# Designing a nanobody against SdhE

A tyrosine sits in a loop between helices of the FAD assembly factor SdhE from Sulfuricella. With its broad aromatic ring and polar tip, it is the landmark of the site considered here, among leucines, valines and several acidic side chains. Our binder is a nanobody of 113 residues. All structures and binding outcomes below are computational estimates, and none has been measured.

Target sequence (possibly one domain of the protein): MISEEENSVGDLTPCPSPLTHHSRIRWDCRRGMLELDIVLARFMEQNFERLTQQEVEAFKELLAYSDPDLWGLLQSTDTGVDDNVRKVLLLLRQY

Starting nanobody: QVQLQESGGGLVQPGGSLRLSCAASGTTYPLLAAGWYRQAPGKERELVASIRGSGSTEYAESVEGRFTISRDNVKNTLYLQMNSLKPEDTAMYYCRDRLFSSWGQGTQVTVSS

Backbone model:
């Protein structure tokens, strides 16, 4: 079962708070589609803190897509995709 | 493959207005994160305006207050409304999809003195 707490570095709660810059990203990772929720939770735990700023921005833009579109991007080949977006997609797919 | 086509450029007098359009095709994904760039002769391509997936916008200081970026997700089209045009706005204007890093062919805007 996916934990309700998806924290950035040093934070105790996924709720938006003035003390964390990444609370919006953690909220946007909660999709309601089980397959995506599992993938995003693992990514946030294992990969997010090691991203460059450009990769963080790419990830934020991916999160703006609907569940079917984001899932489709994860299942597709990366023809013509921006390099930072490609890097994030590859990390999302590893698990 | 994403195809971007700009239109709406032309010759206009200083103080005039133009509306640029960028239509996206060859993709099932909407233009969420996208922007307008311009390149004047002998200069590097520079960002003019961008819109994020969230809807937040960003403008170059030289155009803020005069230009407005918007998008229509139903038509999969990005717009740039350009008001109070100046001769220094003369350039080739390009649309870019940030997810696919695709560029359009460009549309020429010429502001005659």
């Amino acid at each position: 079962m996916i934990s309700e707490e998806e924290n950035s570095v040093g934070d105790l709660t996924p709720c938006p708070s003035p003390l964390t810059h990444h609370s919006r990203i953690r909220w946007d990772c909660r999709r309601g589609m089980l397959e995506l929720d599992i993938v995003l939770a693992r990514f946030m735990e294992q990969n997010f803190e090691r991203l460059t700023q450009q990769e963080v921005e790419a990830f934020k833009e991916l999160l703006a897509y609907s569940d079917p579109d984001l899932w489709g991007l994860l299942q597709s080949t990366d023809t013509g995709v921006d390099d930072n977006v490609r890097k994030v997609l590859l990390l999302l797919r590893q698990y | 493959q994403v195809q971007l086509q700009e239109s709406g450029g032309g010759l206009v007098q200083p103080g005039g207005s133009l509306r640029l359009s960028c239509a996206a095709s060859g993709t099932t994904y909407p233009l969420l994160a996208a922007g307008w760039y311009r390149q004047a002769p002998g200069k590097e391509r520079e960002l003019v305006a961008s819109i994020r997936g969230s809807g937040s916008t960003e403008y170059a200081e030289s155009v803020e207050g005069r230009f407005t970026i918007s998008r229509d997700n139903v038509k999969n089209t990005l717009y740039l409304q350009m008001n109070s045009l100046k001769p220094e706005d003369t350039a080739m204007y390009y649309c870019r999809d940030r997810l696919f890093s695709s560029w359009g062919q460009g549309t020429q805007v010429t502001v005659s003195s």

Residues are numbered sequentially along each chain, not by an antibody convention. The landmark is the target's Tyr65.

All three binding loops of the starting nanobody reach the site. In CDR1, Tyr29 lies against the target's Asp69 and Leu73, Pro30 and Leu32 meet Tyr65, and Ala33 meets Glu61. In CDR2, Arg52 and Gly53 face the target helix bearing Glu57 and Glu61. In CDR3, Leu99 reaches Tyr65, Leu73 and Val85, while Phe100 and Ser101 follow the target loop from Gly80 to Asp82.

Each design makes one or two swaps in the parent, meaning the best nanobody so far, and is compared with it.

## L99A and F100H

Swapping L99A and F100H together gives a design that ranks far worse than the parent. The binder's Leu99 lies against the target's Tyr65, Leu73 and Val85, with a backbone hydrogen bond to Asp82, and its neighbor Phe100 covers Gly80 and Val81. The variant cannot be placed reliably on the target.

Alanine is too short to fill a leucine's space, and histidine is more polar than phenylalanine. Lost hydrophobic contact is a plausible cause, though we cannot divide the blame between the swaps. The parent stays.

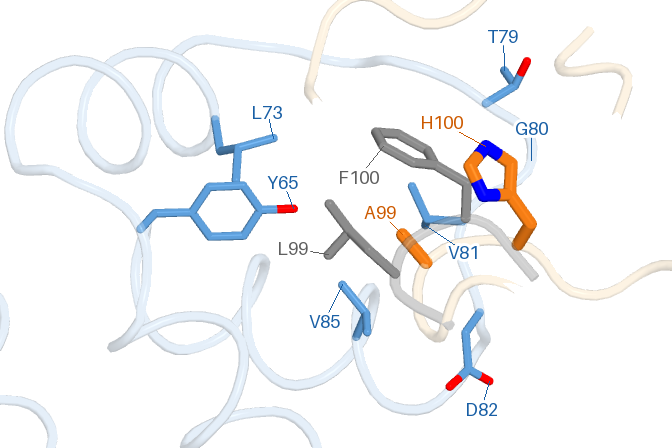
L99A and F100H near the target's Tyr65, Leu73, Val81 and Val85, with old side chains in gray, new ones in orange and target residues in blue. These views use one predicted model apiece and draw its polar contacts as dashes; the text follows the consensus of the predictions, so the two can differ.

## R52Y

The CDR2 swap R52Y is predicted to bind about as well as the parent. The binder's Arg52 forms salt bridges with the target's Glu57 and Glu61, whereas tyrosine simply rests against Glu61.

Salt bridges at a protein surface often contribute less than they appear to, because the charges must give up favorable contact with water. That may be why a neutral ring can stand in here. With no gain, Arg52 is retained.

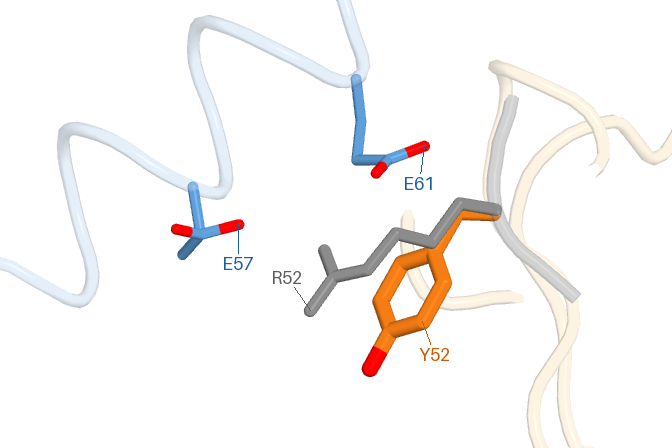
R52Y beside the target's Glu57 and Glu61.

## A33G

The CDR1 swap A33G is predicted to stabilize the complex. The binder's Ala33 presses against the target's Glu61, while glycine only grazes it. Elsewhere, the binder's Arg98 now reaches Glu61, and Ser101 trades its close fit against Asp82 for hydrogen bonds to the backbone of the target's Gly80.

Removing a methyl group may relieve crowding and let CDR3 settle differently. Notice that the new contacts appear in a different loop from the swap. This design becomes the parent.

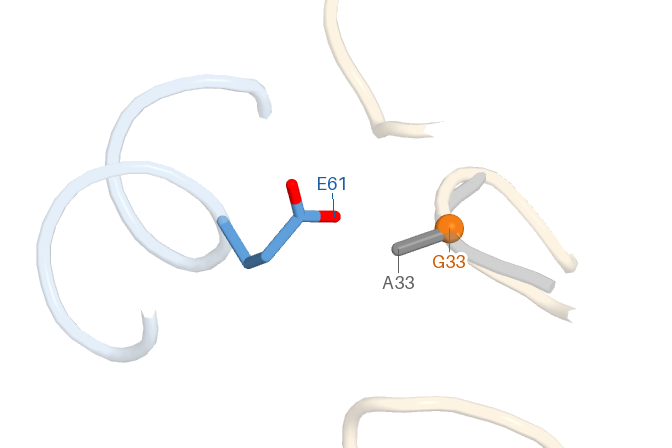
A33G next to the target's Glu61.

## G53L and S101R

Combining G53L with S101R is predicted to destabilize the complex severely. In the parent, the binder's Gly53 hydrogen-bonds through its backbone to the target's Glu61, and Ser101 bonds to the backbone of Gly80. No dependable binding geometry emerges for the variant.

Both swaps put a large side chain where a small residue lets the backbone approach the target. Either could obstruct that approach, so neither can be singled out, and the pair is dropped.

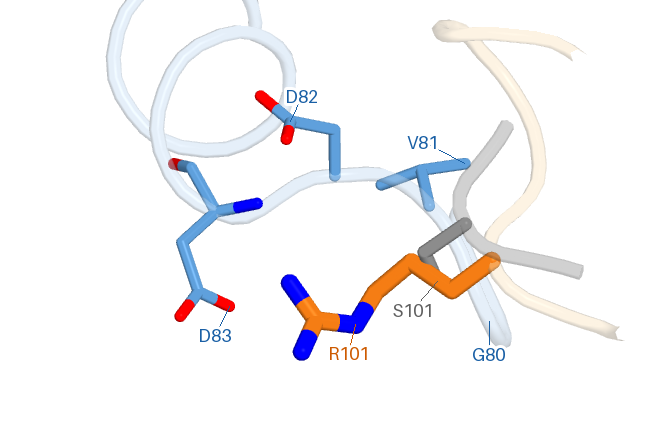
S101R beside the target loop from Gly80 to Asp83.

## Y29L and L99E

With Y29L and L99E, the nanobody is predicted to bind far worse. The parent's Tyr29 contacts the target's Asp69 and Leu73 and also hydrogen-bonds to the Leu73 backbone. Leu99 occupies the hydrophobic patch of Tyr65, Leu73 and Val85. After the swaps, the model finds no convincing way to dock the binder.

Glutamate at 99 would bring a negative charge into that patch, near the target's Asp82. This is a reasonable suspect, but the loss of the ring at 29 may also matter. Neither swap is kept.

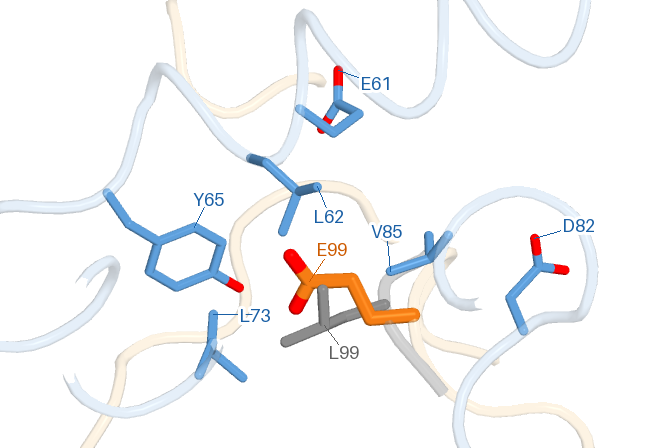
L99E laid onto the parent's pose, among the target's Leu62, Tyr65, Leu73, Asp82 and Val85.

## Y29H

The single swap Y29H ranks about level with the parent. Histidine keeps the binder's contact with the target's Leu73 and adds Tyr65, but gives up Asp69 and the hydrogen bond to the Leu73 backbone. The binder's Pro30 takes over contact with Asp69.

A smaller aromatic ring seems sufficient here, which suggests that the tyrosine's hydrogen bond is dispensable. Since nothing is gained, Tyr29 remains.

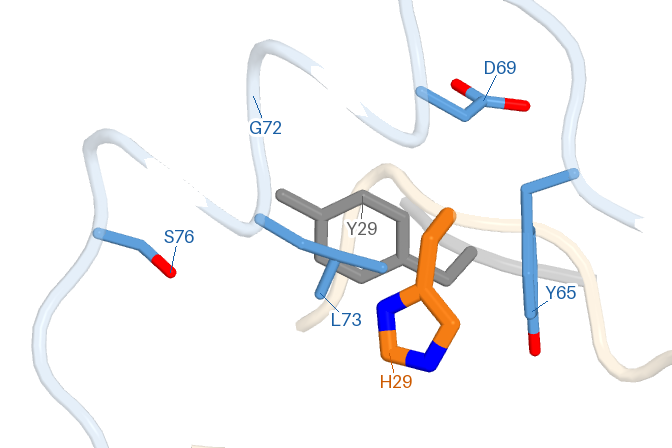
Y29H near the target's Tyr65, Asp69 and Leu73.

## Y29R and L99R

The double swap Y29R and L99R ranks far below the parent. The binder's Tyr29 and Leu99 both normally touch the target's Leu73, and with arginines in their place the complex has no trustworthy arrangement.

Positive charges might seem suited to the target's nearby Asp69 and Asp82, but much of the surface these positions cover is hydrophobic. Alanine, glutamate and arginine at 99 all accompany large losses, consistent with a need for leucine-like bulk, although each comes with a second swap. The parent is unchanged.

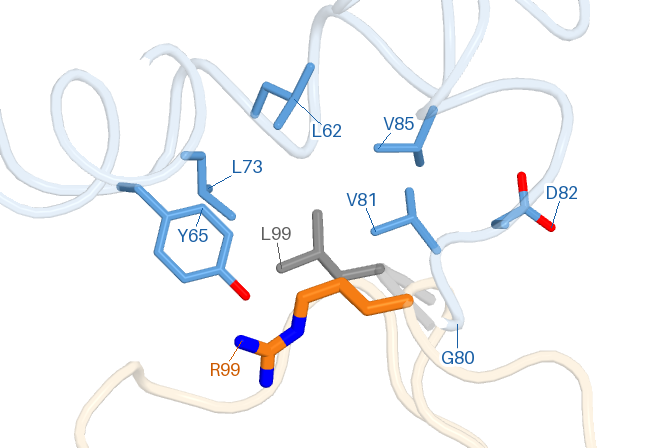
L99R laid onto the parent's pose, near the target's Tyr65, Leu73, Asp82 and Val85.

## L32D

On its own, L32D is predicted to destabilize the complex greatly. The binder's Leu32 nestles against the target's Ala64 and Tyr65, and the aspartate variant has no well-defined place on the target.

Here the loss belongs to one swap. A methyl group and an aromatic face do little to compensate a carboxylate for leaving water, and the site is already acidic. Both effects probably count against aspartate, so Leu32 stays.

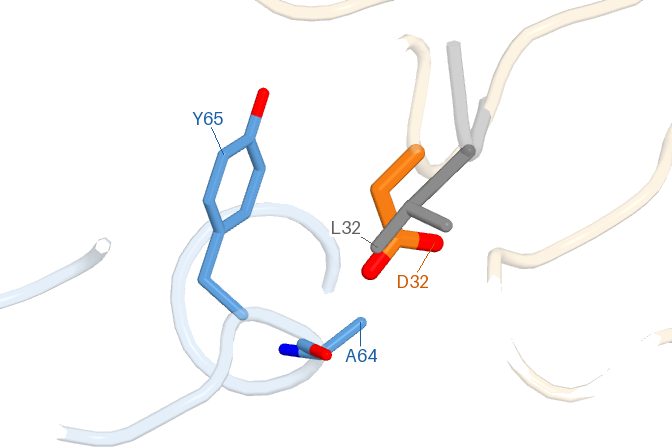
L32D beside the target's Ala64 and Tyr65.

## R98K

The CDR3 swap R98K is predicted to bind better than the parent. The binder's Arg98 lies against the target's Glu61, and lysine does the same.

The contacts do not explain the gain. Lysine keeps the positive charge with a slimmer tip, which might fit more easily, but that is conjecture. The design with Lys98 is the new parent.

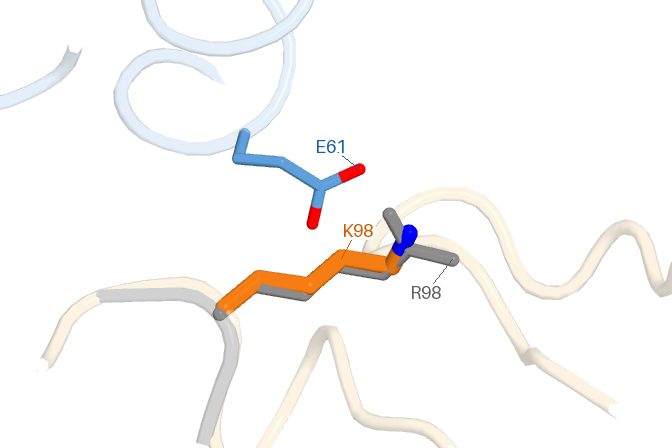
R98K next to the target's Glu61.

## A34G and T57I

Together, A34G in CDR1 and T57I in CDR2 leave predicted binding essentially unchanged. Neither binder position makes lasting contact with the target, before or after.

Belonging to a CDR does not guarantee a place in the interface. Such residues can still influence loop shape, but this pair shows no net effect and is not carried forward.

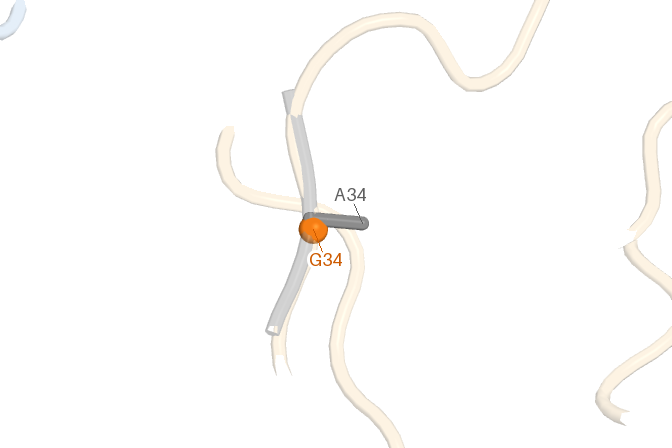
A34G, with no target residue close enough to be drawn.

## L31I and S101G

The design carrying L31I and S101G ranks better than the parent. The binder's Leu31 has no steady contact, while isoleucine brushes the target's Tyr65. Glycine at 101 loses the serine's hydrogen bonds to the target's Gly80 and only skims Asp82, but the binder's Phe100 gains a backbone hydrogen bond to Asp82.

There are apparent costs too. The binder's Arg96 loses a salt bridge with Asp82, Leu99 loses contact with Val85, and Arg52 comes close to the like charge of the target's Lys60. Glycine's flexibility may help the CDR3 backbone align with the target loop, or isoleucine may adjust CDR1. The credit cannot be separated, and both swaps enter the new parent.

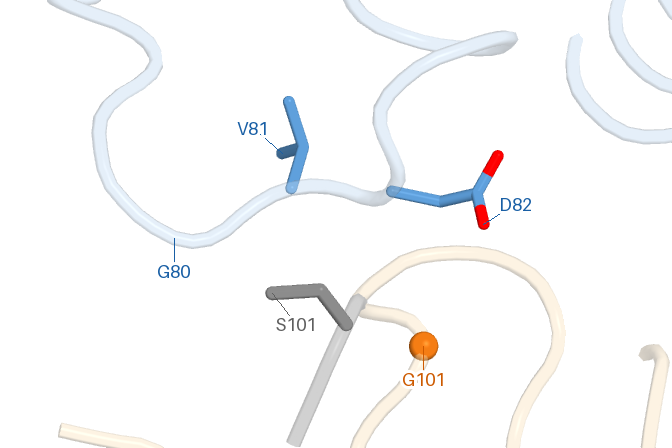
S101G beside the target's Gly80, Val81 and Asp82.

## F100K

The swap F100K is predicted to bind worse. The binder's Phe100 rests on the target's Val81. Lysine loses that contact and forms a salt bridge with Asp78, while the backbone hydrogen bond to Asp82 survives.

The new charge pair apparently does not repay the loss of a ring covering a hydrophobic side chain. Phe100 is kept.

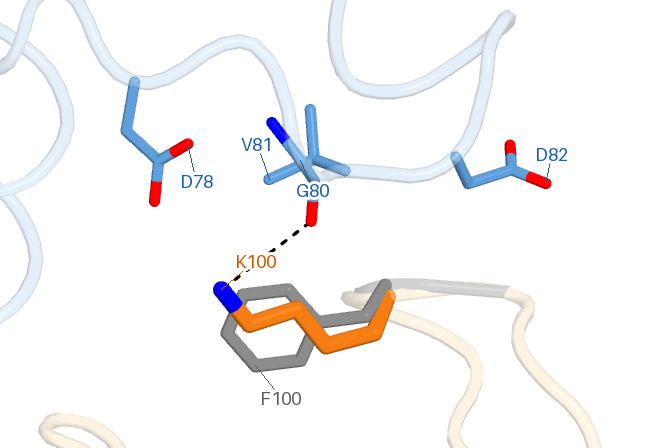
F100K near the target's Asp78, Val81 and Asp82.

## G33D

Introducing G33D yields a design that ranks far worse. The parent's Gly33 makes only glancing contact with the target's Glu61, and with aspartate the model cannot settle on a bound orientation.

Aspartate would add bulk and negative charge beside that glutamate, with the target's Glu57 also nearby. The order at this position is glycine, then alanine, then aspartate, as we would expect for a tight space facing an acid. Gly33 stays.

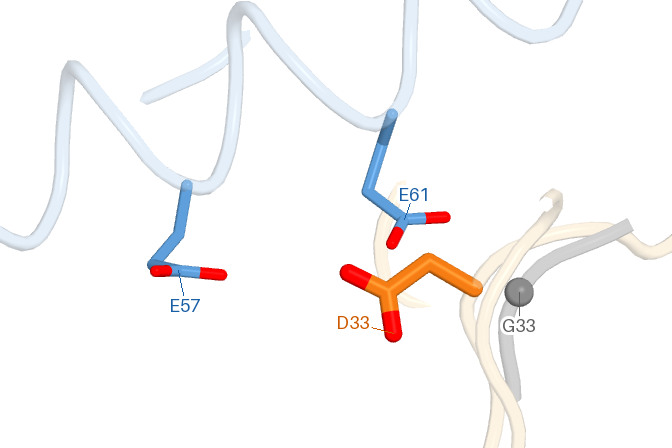
G33D laid onto the parent's pose, near the target's Glu57 and Glu61.

## G53L and G101I

Pairing G53L with G101I is predicted to destabilize the complex sharply. The binder's Gly53 offers its backbone to the target's Glu61, and Gly101 sits at the edge of Asp82. The variant's position on the target is left unresolved.

G53L has now appeared in two large losses, but both times with a bulky residue at 101. Crowding at either position could explain both results. The parent keeps its glycines.

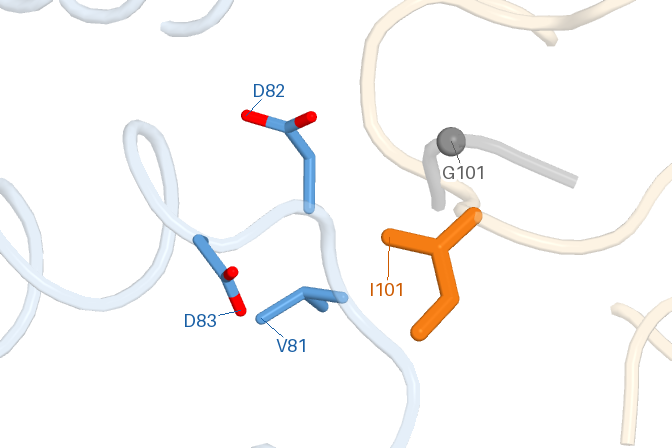
G101I laid onto the parent's pose, beside the target's Val81, Asp82 and Asp83.

## I31V and L32N

With I31V and L32N, the design ranks worse than the parent. Valine at 31 loses the light touch on the target's Tyr65. Asparagine at 32 still meets Tyr65, but replaces leucine's nonpolar contact with Ala64 by a hydrogen bond to its backbone. The binder's Gly33 also gains a backbone hydrogen bond to Glu61.

Added hydrogen bonds need not help, since those groups could otherwise bond to water. Reduced hydrophobic contact would agree with the L32D result, though I31V may share responsibility. Both swaps are set aside.

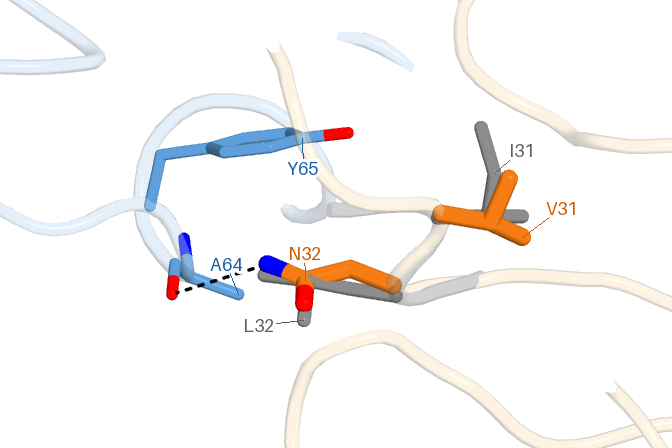
L32N and I31V near the target's Ala64 and Tyr65.

## L32H

The swap L32H is predicted to bind worse than the parent. Histidine at the binder's position 32 maintains contact with the target's Tyr65 but loses Ala64.

A flat, polar ring seems to fit this spot less well than branched, nonpolar leucine. Across the variants at 32, the neutral polar residues accompany clear losses and the charged aspartate a much larger one. Leu32 is retained.

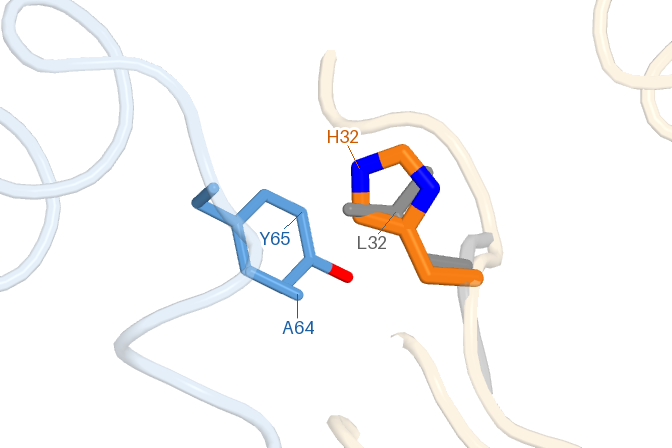
L32H beside the target's Ala64 and Tyr65.

## T28K

The CDR1 swap T28K makes no appreciable difference to predicted binding. Neither threonine nor lysine at this binder position holds a contact with the target.

A positive charge near an acidic site evidently offers little here, probably because it has no partner within reach. The parent stands.

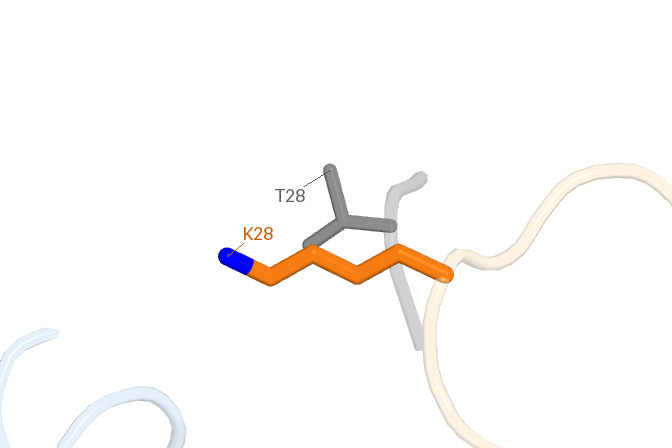
T28K, with no target residue near enough to be drawn.

## The best design

The best design overall carries L31I, A33G, R98K and S101G. It is predicted to bind far better than the starting nanobody, and its interface is modelled with confidence.

Final nanobody: QVQLQESGGGLVQPGGSLRLSCAASGTTYPILGAGWYRQAPGKERELVASIRGSGSTEYAESVEGRFTISRDNVKNTLYLQMNSLKPEDTAMYYCRDKLFGSWGQGTQVTVSS

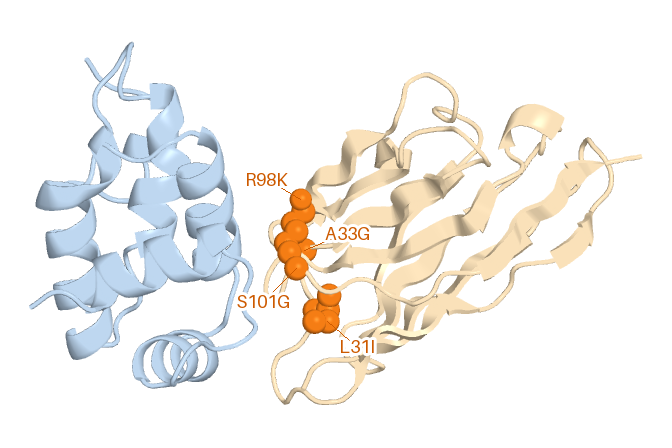
The whole final complex, with the target in pale blue, the binder in pale orange and the side chains that differ from the start as orange spheres.

## What this target wants from a binder

The predictions favor hydrophobic cover around the target's Tyr65. The binder's Leu32 supplies it at Ala64 and Tyr65, with Pro30 alongside, and Phe100 extends it to Val81. Leu99 spans Tyr65 and Leu73 and also appears important, though it is never changed alone. At 29, either tyrosine or histidine serves against Leu73.

They also favor small residues where the chains come close. Glycine is preferred at 33, facing the target's Glu61, and lysine is preferred to arginine at 98. Gly53 and Gly101, the latter adopted together with Ile31, are worth keeping on less direct evidence. Backbone hydrogen bonds tie Gly53 to the target's Glu61, and Leu99 and Phe100 to Asp82. Position 52 accepts arginine or tyrosine, and the swaps tried at 28, 34 and 57 matter little.

The predictions argue against acidic residues at 32 or 33, polar replacements for the hydrophobic contacts at 32, 99 and 100, and bulky side chains at 53 and 101 together. Although the site is rich in acids, they do not favor giving up a hydrophobic contact to gain a salt bridge.